# Nanobody replacements against a SixA family phosphatase

The target is a SixA phosphatase family protein from Parolsenella catena, possibly a single domain of it, and the binder is a nanobody. All structures and outcomes here are computed, not measured.

Target sequence: MARTLILVRHGKAQKPQLGLADADRALVPGAAEALAATYRTAFALLRGMESAELWVSPALRARQTAAQVSRALVGNGVKIGADRELPCLLEQDVDAFHKLIEQSAEDTCIVAVGHIPFMEDELVDLTG

Starting nanobody: EVQLVESGGGLVQAGGSLRLSCVASGITISDAFLAWYRQPPGNERDWVATIIDGTIHYADSVKGRFTVSRDNAKNTLYLQMNSLEPEDTATYYCWDFDKIIWGQGTLVTVSS

A model of the two together, with the target as the first chain:
């Protein structure tokens, strides 16, 4: 199996506001539940894979989103092979991200949970 | 309101065993989505193991040596660590994925 990379934008989160650090912006009420329902179906495409690695931005909204990805993976019979918090996904450091992908095993399935515009730029790079 | 408290760390010789505890309050362990992480001195936190929906997932580096279990009556998550190596030296943390909260950690030192 060739290397698989799935890019996931974090779910709907609190708007920026005074006194709230960006990294502490959380998913809005109900967002996690909506993601759980959506992801159950969306991640069915990974059935048959033994495991997947989670690569997660340190932002709270990304971690909350990744929890629902984890549930969907397990619910579809995919084991969690790694769960990594990666500052490059928050800092939008494309070069660091590509280096980590190049260092990963050739048949690894990676689900990366991050932010716009980084997720959109990486999709173009990887598919282009 | 939600609190996780780790304990059981200490100094142990390589090849030895140690059991860590994570006592929870404000949540029910039997329903919780929890993990153990560790932070080696001067390094980033590394994932150790996750318990979700009754299944347990381990990092390759600890598989076969570490075992996660829980005691629902004591509302406590355990990490049994066997065949310890110096590379296992770290502060060990319990993490709740739904409540987004860490414990304060417990230090494990494995001497050669």
């Amino acid at each position: 199996m060739a290397r698989t990379l799935i890019l996931v934008r974090h779910g709907k989160a609190q708007k920026p506001q005074l006194g709230l650090a960006d990294a502490d912006r959380a998913l809005v009420p109900g967002a996690a539940e909506a993601l759980a329902a959506t992801y159950r179906t969306a991640f069915a495409l990974l059935r048959g894979m033994e495991s997947a690695e989670l690569w997660v931005s340190p932002a709270l909204r990304a971690r909350q989103t990744a929890a629902q990805v984890s549930r969907a993976l397990v619910g579809n019979g995919v084991k969690i092979g790694a769960d990594r918090e990666l500052p490059c996904l928050l800092e939008q450091d494309v070069d660091a991200f590509h280096k980590l992908i190049e260092q990963s095993a050739e048949d690894t399935c990676i689900v990366a949970v991050g932010h716009i515009p980084f997720m959109e730029d990486e999709l173009v790079d990887l598919t282009g | 309101e939600v609190q996780l408290v780790e304990s059981g760390g200490g100094l142990v010789q390589a090849g030895g065993s140690l059991r860590l505890s994570c006592v929870a309050s404000g949540i029910t362990i039997s329903d919780a989505f929890l993990a153990w992480y560790r932070q080696p001195p001067g390094n980033e936190r590394d994932w150790v193991a996750t318990i979700i929906d009754g299944t347990i997932h381990y990092a390759d580096s600890v598989k076969g040596r570490f075992t996660v279990s829980r005691d629902n009556a004591k509302n406590t998550l355990y990490l049994q660590m066997n065949s310890l190596e110096p590379e296992d030296t770290a502060t060990y943390y319990c993490w709740d994925f739904d409540k987004i909260i860490w414990g304060q950690g417990t230090l494990v030192t494995v001497s050669s």

Numbering is sequential along each chain, without an antibody scheme. The nanobody's Phe33 (CDR1) and Ile52 (CDR2) sit on a target helix around Ser70 and Arg71. From CDR3, Asp98 forms a salt bridge with the target's Arg71, while Trp95 lies against its Arg63 and Ile100 against its Leu60 and Gln64. The binder's His57 (CDR2) and Trp47 (framework) meet the target loop around Ile80, and framework Tyr37 hydrogen-bonds to the target's Arg63 and Asp83.

Each mutant carries replacements in the nanobody and is compared with the baseline, the best design so far.

## 1. Asp31→Thr, His57→Gln and Phe97→Tyr

Predicted affinity rises with these replacements, and the mutant becomes the baseline. In CDR3, Phe97 only grazes the target, whereas Tyr97 rests against its Ser70 and Ile80. Gln57 gives up histidine's hydrogen bond to the target's Ile80 backbone and lies against Val74 and Lys79. Position 31 has no steady contact either way.

The pose also shifts: the binder's Phe33 reaches the target's Val74, and its Glu44 gains a salt bridge to the target's Arg84. Better packing at 97 may help, but no replacement is isolated.

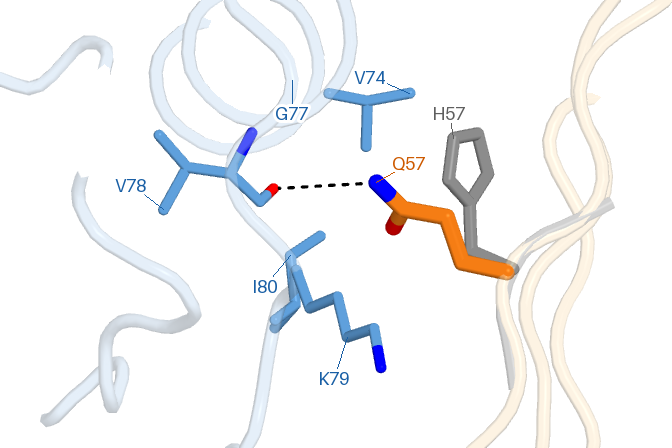
His57→Gln near the target's Val74, Lys79 and Ile80, with the old side chain gray, the new one orange and target residues blue. Dashes in these pictures mark polar contacts in a single prediction; the text counts only contacts that most of the models share.

## 2. Asp98→Val and Ile100→Asp

This pair is predicted to be severely damaging, and the mutant has no reliable pose. Valine cannot keep aspartate's salt bridge to the target's Arg71. At 100, a charge replaces the hydrocarbon that lies against the target's Arg63 and Gln64. Either change could be responsible.

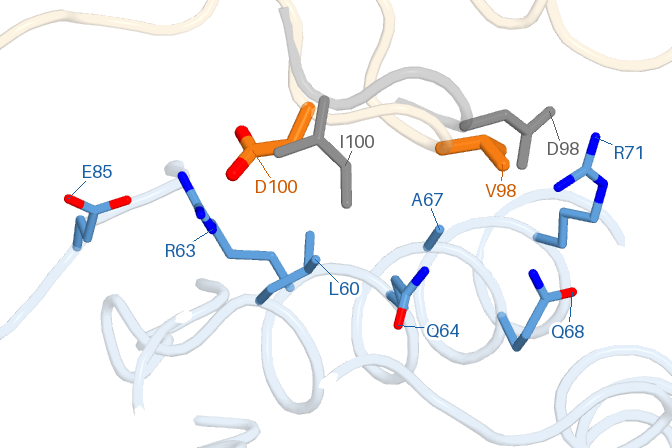
Asp98→Val and Ile100→Asp laid onto the baseline pose, near the target's Arg63, Gln64 and Arg71.

## 3. Phe33→Thr and Tyr97→Ile

Predicted binding is far weaker, with no dependable placement on the target. In the baseline, Phe33 covers the target's Ser70, Arg71 and Val74, and Tyr97 meets its Ser70 and Ile80. Smaller, branched side chains probably cannot fill the space of these rings.

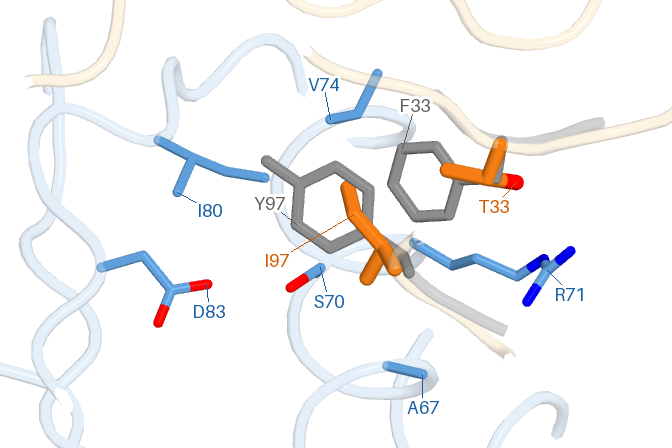
Phe33→Thr and Tyr97→Ile laid onto the baseline pose, near the target's Ser70, Arg71, Val74 and Ile80.

## 4. Ile52→Tyr and Tyr97→Val

Predicted affinity falls sharply, and the pose becomes uncertain. A bulky tyrosine may crowd the spot where Ile52 touches the target's Arg71, while valine may be too short to reach its Ser70 and Ile80.

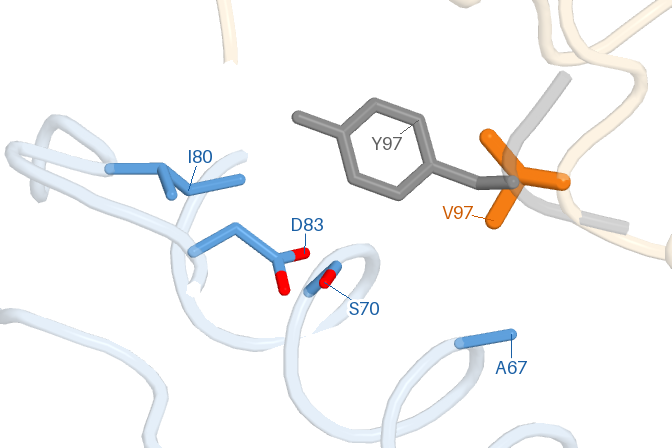
Tyr97→Val near the target's Ser70 and Ile80.

## 5. Tyr97→Met and Asp98→Arg

The combination is predicted to be very damaging and yields no trustworthy complex. Methionine is hydrophobic but lacks tyrosine's flat ring and hydroxyl. Arg98 would put a positive charge beside the target's Arg71, plausibly turning attraction into repulsion.

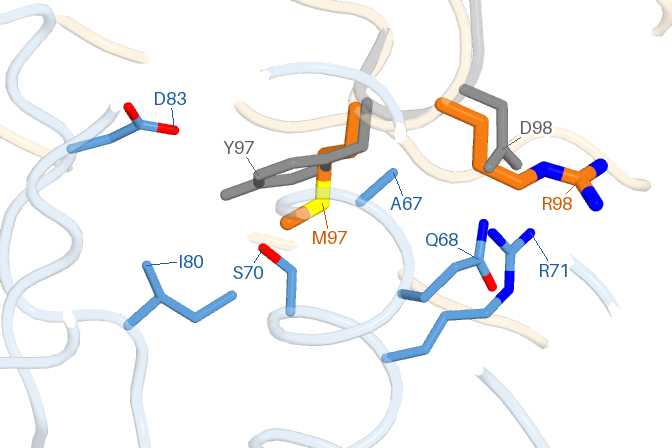
Tyr97→Met and Asp98→Arg laid onto the baseline pose, near the target's Ser70, Arg71 and Ile80.

## 6. Phe33→Gly and Tyr58→Leu

Binding is predicted to be much weaker, and no clear pose emerges. Glycine removes the whole side chain that covers the target helix. Tyr58, in CDR2, makes a backbone hydrogen bond to the target's Lys79; leucine could in principle keep it, though it might alter the backbone's position.

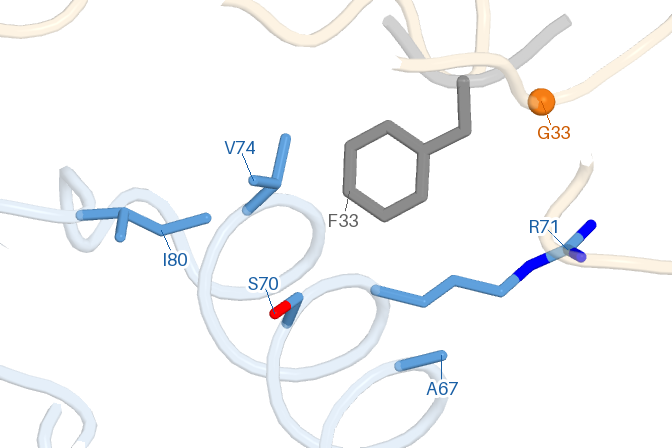
Phe33→Gly near the target's Ser70, Arg71 and Val74.

## 7. Gln57→Asn and Lys99→Arg

Predicted affinity falls for this mutant. The shorter Asn57 leaves the target's Val74 and Lys79 for Ile80, touching it and hydrogen-bonding to its backbone. Meanwhile the binder loses the Phe33 contact with Val74, the Tyr58 bond to Lys79 and the Glu44 salt bridge. Position 99, in CDR3, has no steady contact in either form. The new hydrogen bond apparently does not repay the losses.

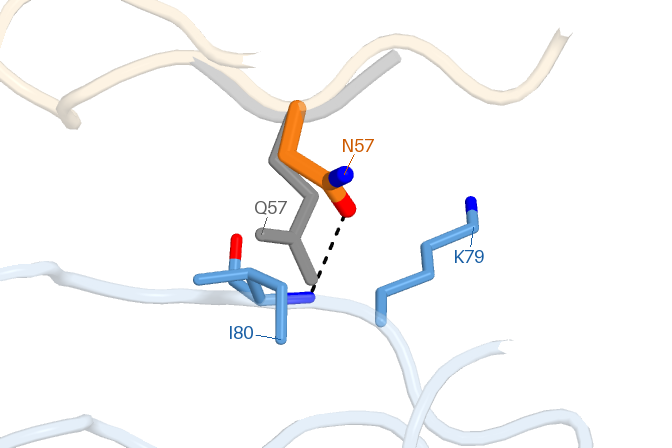
Gln57→Asn near the target's Lys79 and Ile80, with the old binder laid onto the new pose.

## 8. Tyr58→Gln and Ile100→Val

These replacements are predicted to be damaging. Gln58 loses the backbone bond to the target's Lys79, and the smaller Val100 touches its Leu60 instead of Arg63 and Gln64. The binder's Tyr37 and Tyr97 gain hydrogen bonds to the target's Asp83, but contacts with its Val74, Lys79 and Arg84 disappear, which seems a poor exchange.

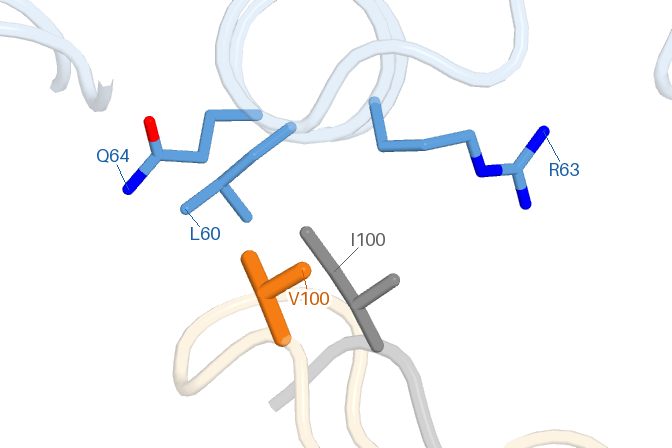
Ile100→Val near the target's Leu60, Arg63 and Gln64.

## 9. Tyr58→Trp and Ile100→Trp

With two tryptophans, predicted binding is weaker. Trp58 loses the bond to the target's Lys79 and only brushes its Asp83. Trp100 leaves the target helix for Leu27, Val28 and Pro29. The binder's Tyr97 also loses the target's Ser70, and the Glu44 salt bridge goes. Here, extra bulk relocates contacts without a predicted benefit.

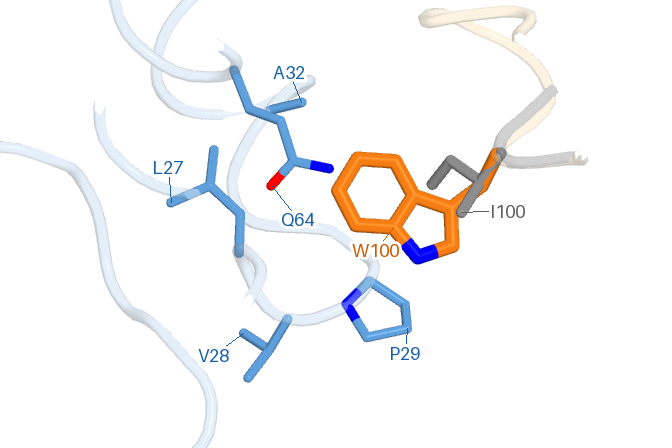
Ile100→Trp near the target's Leu27, Val28 and Pro29, with the old binder laid onto the new pose.

## 10. Gln57→Val, Tyr97→Met and Ile100→Lys

Predicted affinity drops steeply, leaving no credible pose. Valine shortens the side chain that reaches the target's Val74 and Lys79, methionine removes the ring at 97, and lysine brings positive charge toward the target's Arg63. Their effects cannot be separated.

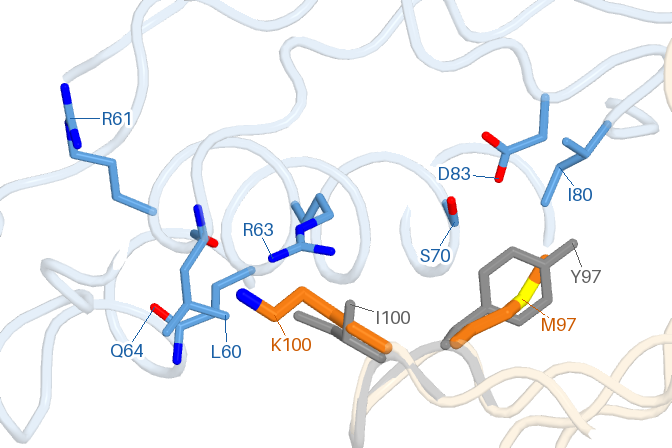
Tyr97→Met and Ile100→Lys laid onto the baseline pose, near the target's Arg63, Gln64, Ser70 and Ile80.

## 11. Tyr58→Leu and Asp98→Thr

The change is predicted to be highly damaging, and the binder's placement is unresolved. Threonine can hydrogen-bond but has no charge to pair with the target's Arg71. Leu58 also appears in mutant 6, so it may share the blame.

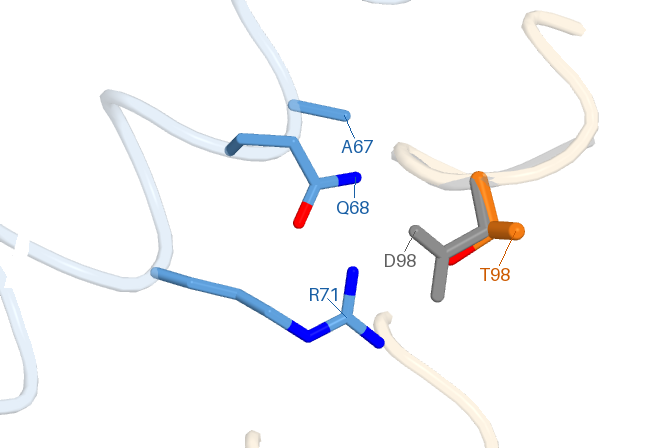
Asp98→Thr laid onto the baseline pose, near the target's Gln68 and Arg71.

## 12. Ile52→Val, Tyr97→Ala and Asp98→His

This mutant has far weaker predicted binding and no reliable pose. Valine trims the contact with the target's Arg71, histidine removes that arginine's acidic partner, and alanine would leave a gap beside the target's Ser70 and Ile80.

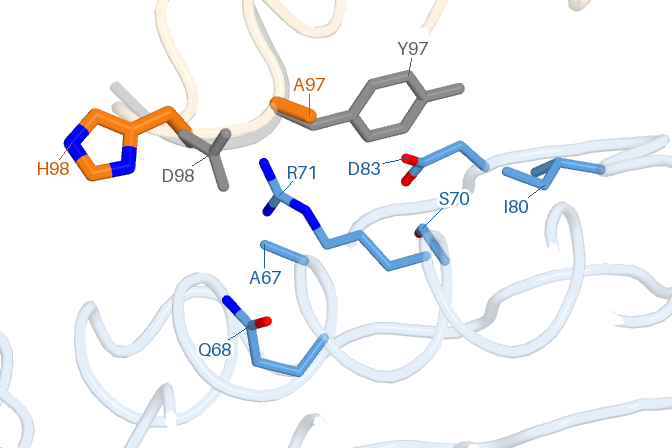
Tyr97→Ala and Asp98→His laid onto the baseline pose, near the target's Ser70, Arg71 and Ile80.

## 13. Ile52→Leu and Lys99→Arg

The pair is predicted to be advantageous, and both replacements enter the baseline. Leu52 keeps isoleucine's contact with the target's Arg71 and adds Val74. Leucine branches farther from the backbone, which may suit this hydrophobic spot. Arg99, like lysine, has no steady target contact, so leucine is the likelier contributor, though it is not tested alone.

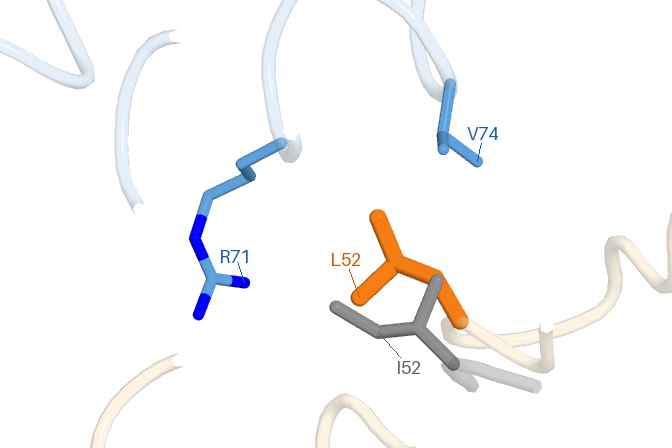
Ile52→Leu near the target's Arg71 and Val74.

## 14. Phe33→Tyr and Tyr97→Gln

Predicted affinity is much lower, and no convincing complex forms. Tyr33 keeps a ring but adds a hydroxyl that may fit poorly against the target helix. Gln97 removes the ring beside the target's Ser70 and Ile80, so the result cannot be pinned on that hydroxyl.

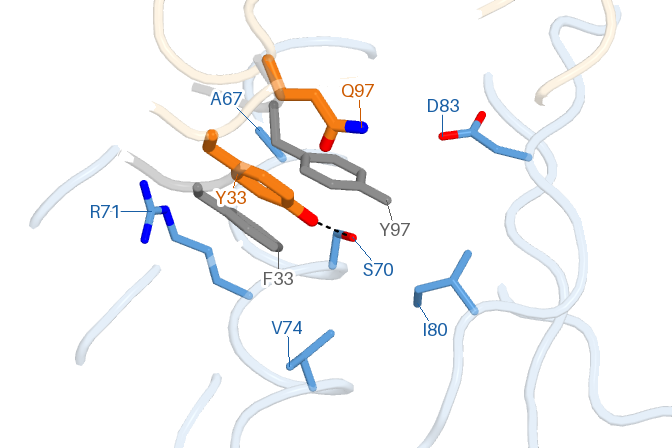
Phe33→Tyr and Tyr97→Gln near the target's Ser70, Arg71, Val74 and Ile80.

## 15. Leu52→Ile, Tyr97→Phe and Ile100→Asp

Together these are predicted to be severely damaging, with the pose left in doubt. Ile52 and Phe97 restore starting residues, undoing replacements that accompanied gains. Asp100, also present in mutant 2, might seem a good partner for the target's Arg63, but nonpolar packing there and on Gln64 may matter more.

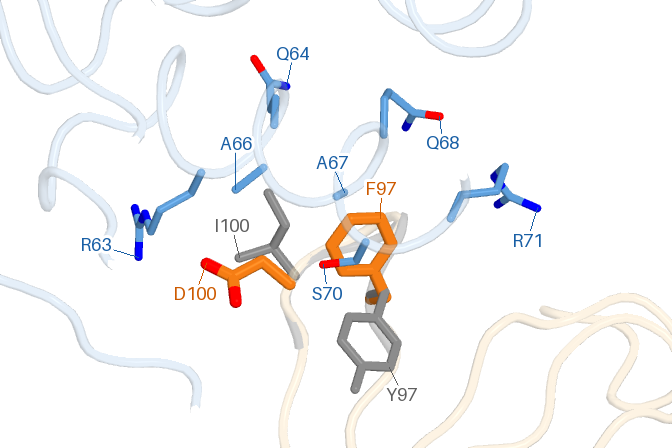
Tyr97→Phe and Ile100→Asp laid onto the baseline pose, near the target's Arg63, Gln64 and Ser70.

## 16. Phe33→Ser, Leu52→Ile and Asp98→Ala

Predicted binding weakens greatly, and the mutant finds no dependable pose. All three positions touch the target's Arg71 in the baseline. Serine removes the ring, isoleucine reshapes the neighboring packing, and alanine can make neither the salt bridge nor the hydrogen bond that Asp98 now forms with the target's Gln68.

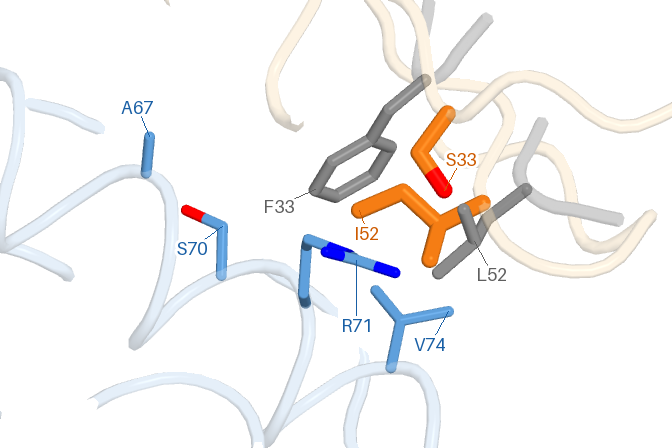
Phe33→Ser and Leu52→Ile near the target's Ser70, Arg71 and Val74.

## 17. Thr55→Ile and Gln57→His

Predicted affinity rises, and this mutant becomes the baseline. In CDR2, Thr55 only skims the target's Val74, whereas the larger, nonpolar Ile55 packs against it. His57 gives up a hydrogen bond that glutamine makes to the target's Val78 backbone, but keeps Val74 and Lys79 and adds Gly77. Fuller coverage of this patch plausibly explains the gain, though the two replacements are not separated.

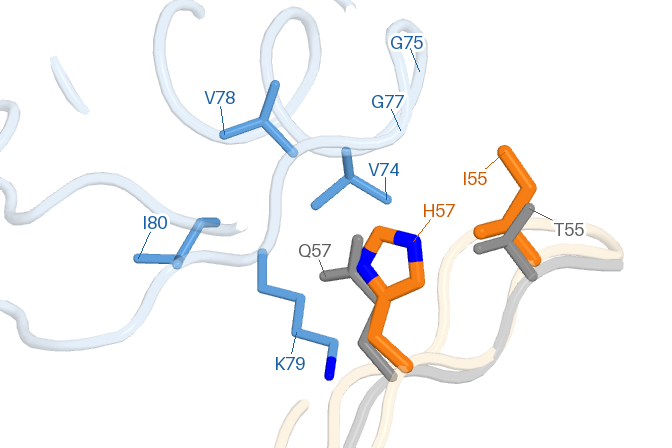
Thr55→Ile and Gln57→His near the target's Val74, Gly77 and Lys79.

## 18. Tyr97→Lys, Asp98→Asn and Ile100→Leu

These CDR3 replacements are predicted to be very damaging and give no trustworthy pose. Lysine puts a charge where the ring meets the target's Ile80, and asparagine keeps aspartate's shape without the charge that pairs with its Arg71. Any effect of the milder Leu100 is hidden.

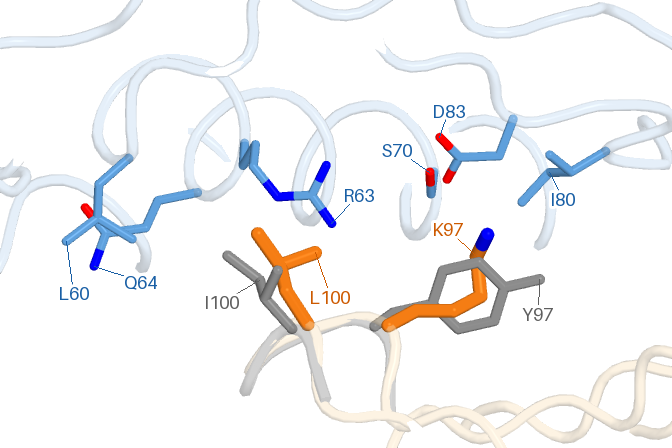
Tyr97→Lys and Ile100→Leu laid onto the baseline pose, near the target's Arg63, Gln64, Ser70 and Ile80.

## 19. Leu52→Ile and Tyr58→His

Predicted binding is far weaker. Ile52 still touches the target's Arg71 and Val74, but His58 loses the backbone bond to its Lys79 and only grazes Gly81. The pose shifts, pulling the binder's Phe33 and Ile55 off Val74 and its Trp47 off Lys79, while some starting contacts return. Tyr58 may help hold the more favorable pose, although Ile52 could also contribute to the loss.

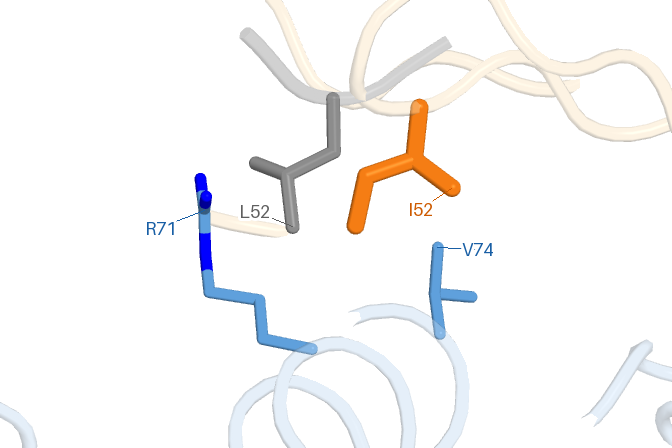
Leu52→Ile near the target's Arg71 and Val74.

## The resulting design

Mutant 17 is the best overall, with far stronger predicted binding than the start and a confidently modelled interface. It carries Asp31→Thr, Ile52→Leu, Thr55→Ile, Phe97→Tyr and Lys99→Arg, with position 57 back at histidine.

Final nanobody: EVQLVESGGGLVQAGGSLRLSCVASGITISTAFLAWYRQPPGNERDWVATILDGIIHYADSVKGRFTVSRDNAKNTLYLQMNSLEPEDTATYYCWDYDRIIWGQGTLVTVSS

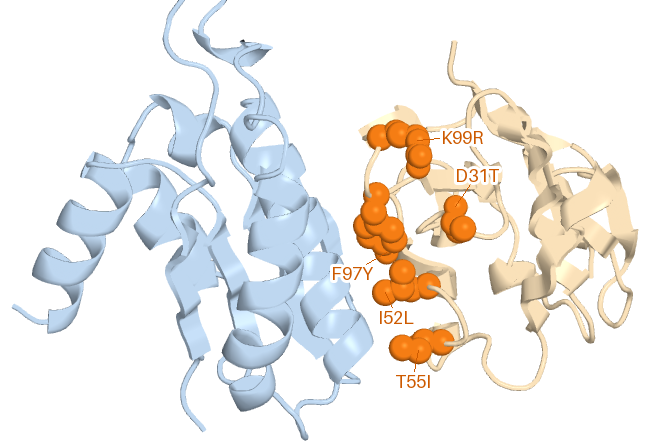
The whole final complex, with the target pale blue, the binder pale orange and side chains that differ from the start as orange spheres.

## What the predictions favor

On the target helix, the predictions favor nonpolar cover for Ser70, Arg71 and Val74, supplied by the binder's Phe33, Leu52 and Ile55. They favor an acidic Asp98 facing the target's Arg71 and Gln68, Tyr97 spanning its Ser70 and Ile80, and a medium-sized, hydrophobic Ile100 against its Arg63 and Gln64.

Along the target loop from Gly77 to Gly81, the favored design uses the rings of His57 and Trp47, while Tyr58 makes a backbone bond to the target's Lys79. The binder's Asp60 also forms a salt bridge with Lys79, though it sits near the like charge of the target's Glu50.

Because replacements come in groups, individual preferences remain inferences. The predictions argue against shrinking the rings at 33 and 97, removing the charge at 98, replacing Tyr58, or putting charge or great bulk at 100. They also disfavor gaining hydrogen bonds at the expense of contacts around the target's Val74 and Lys79.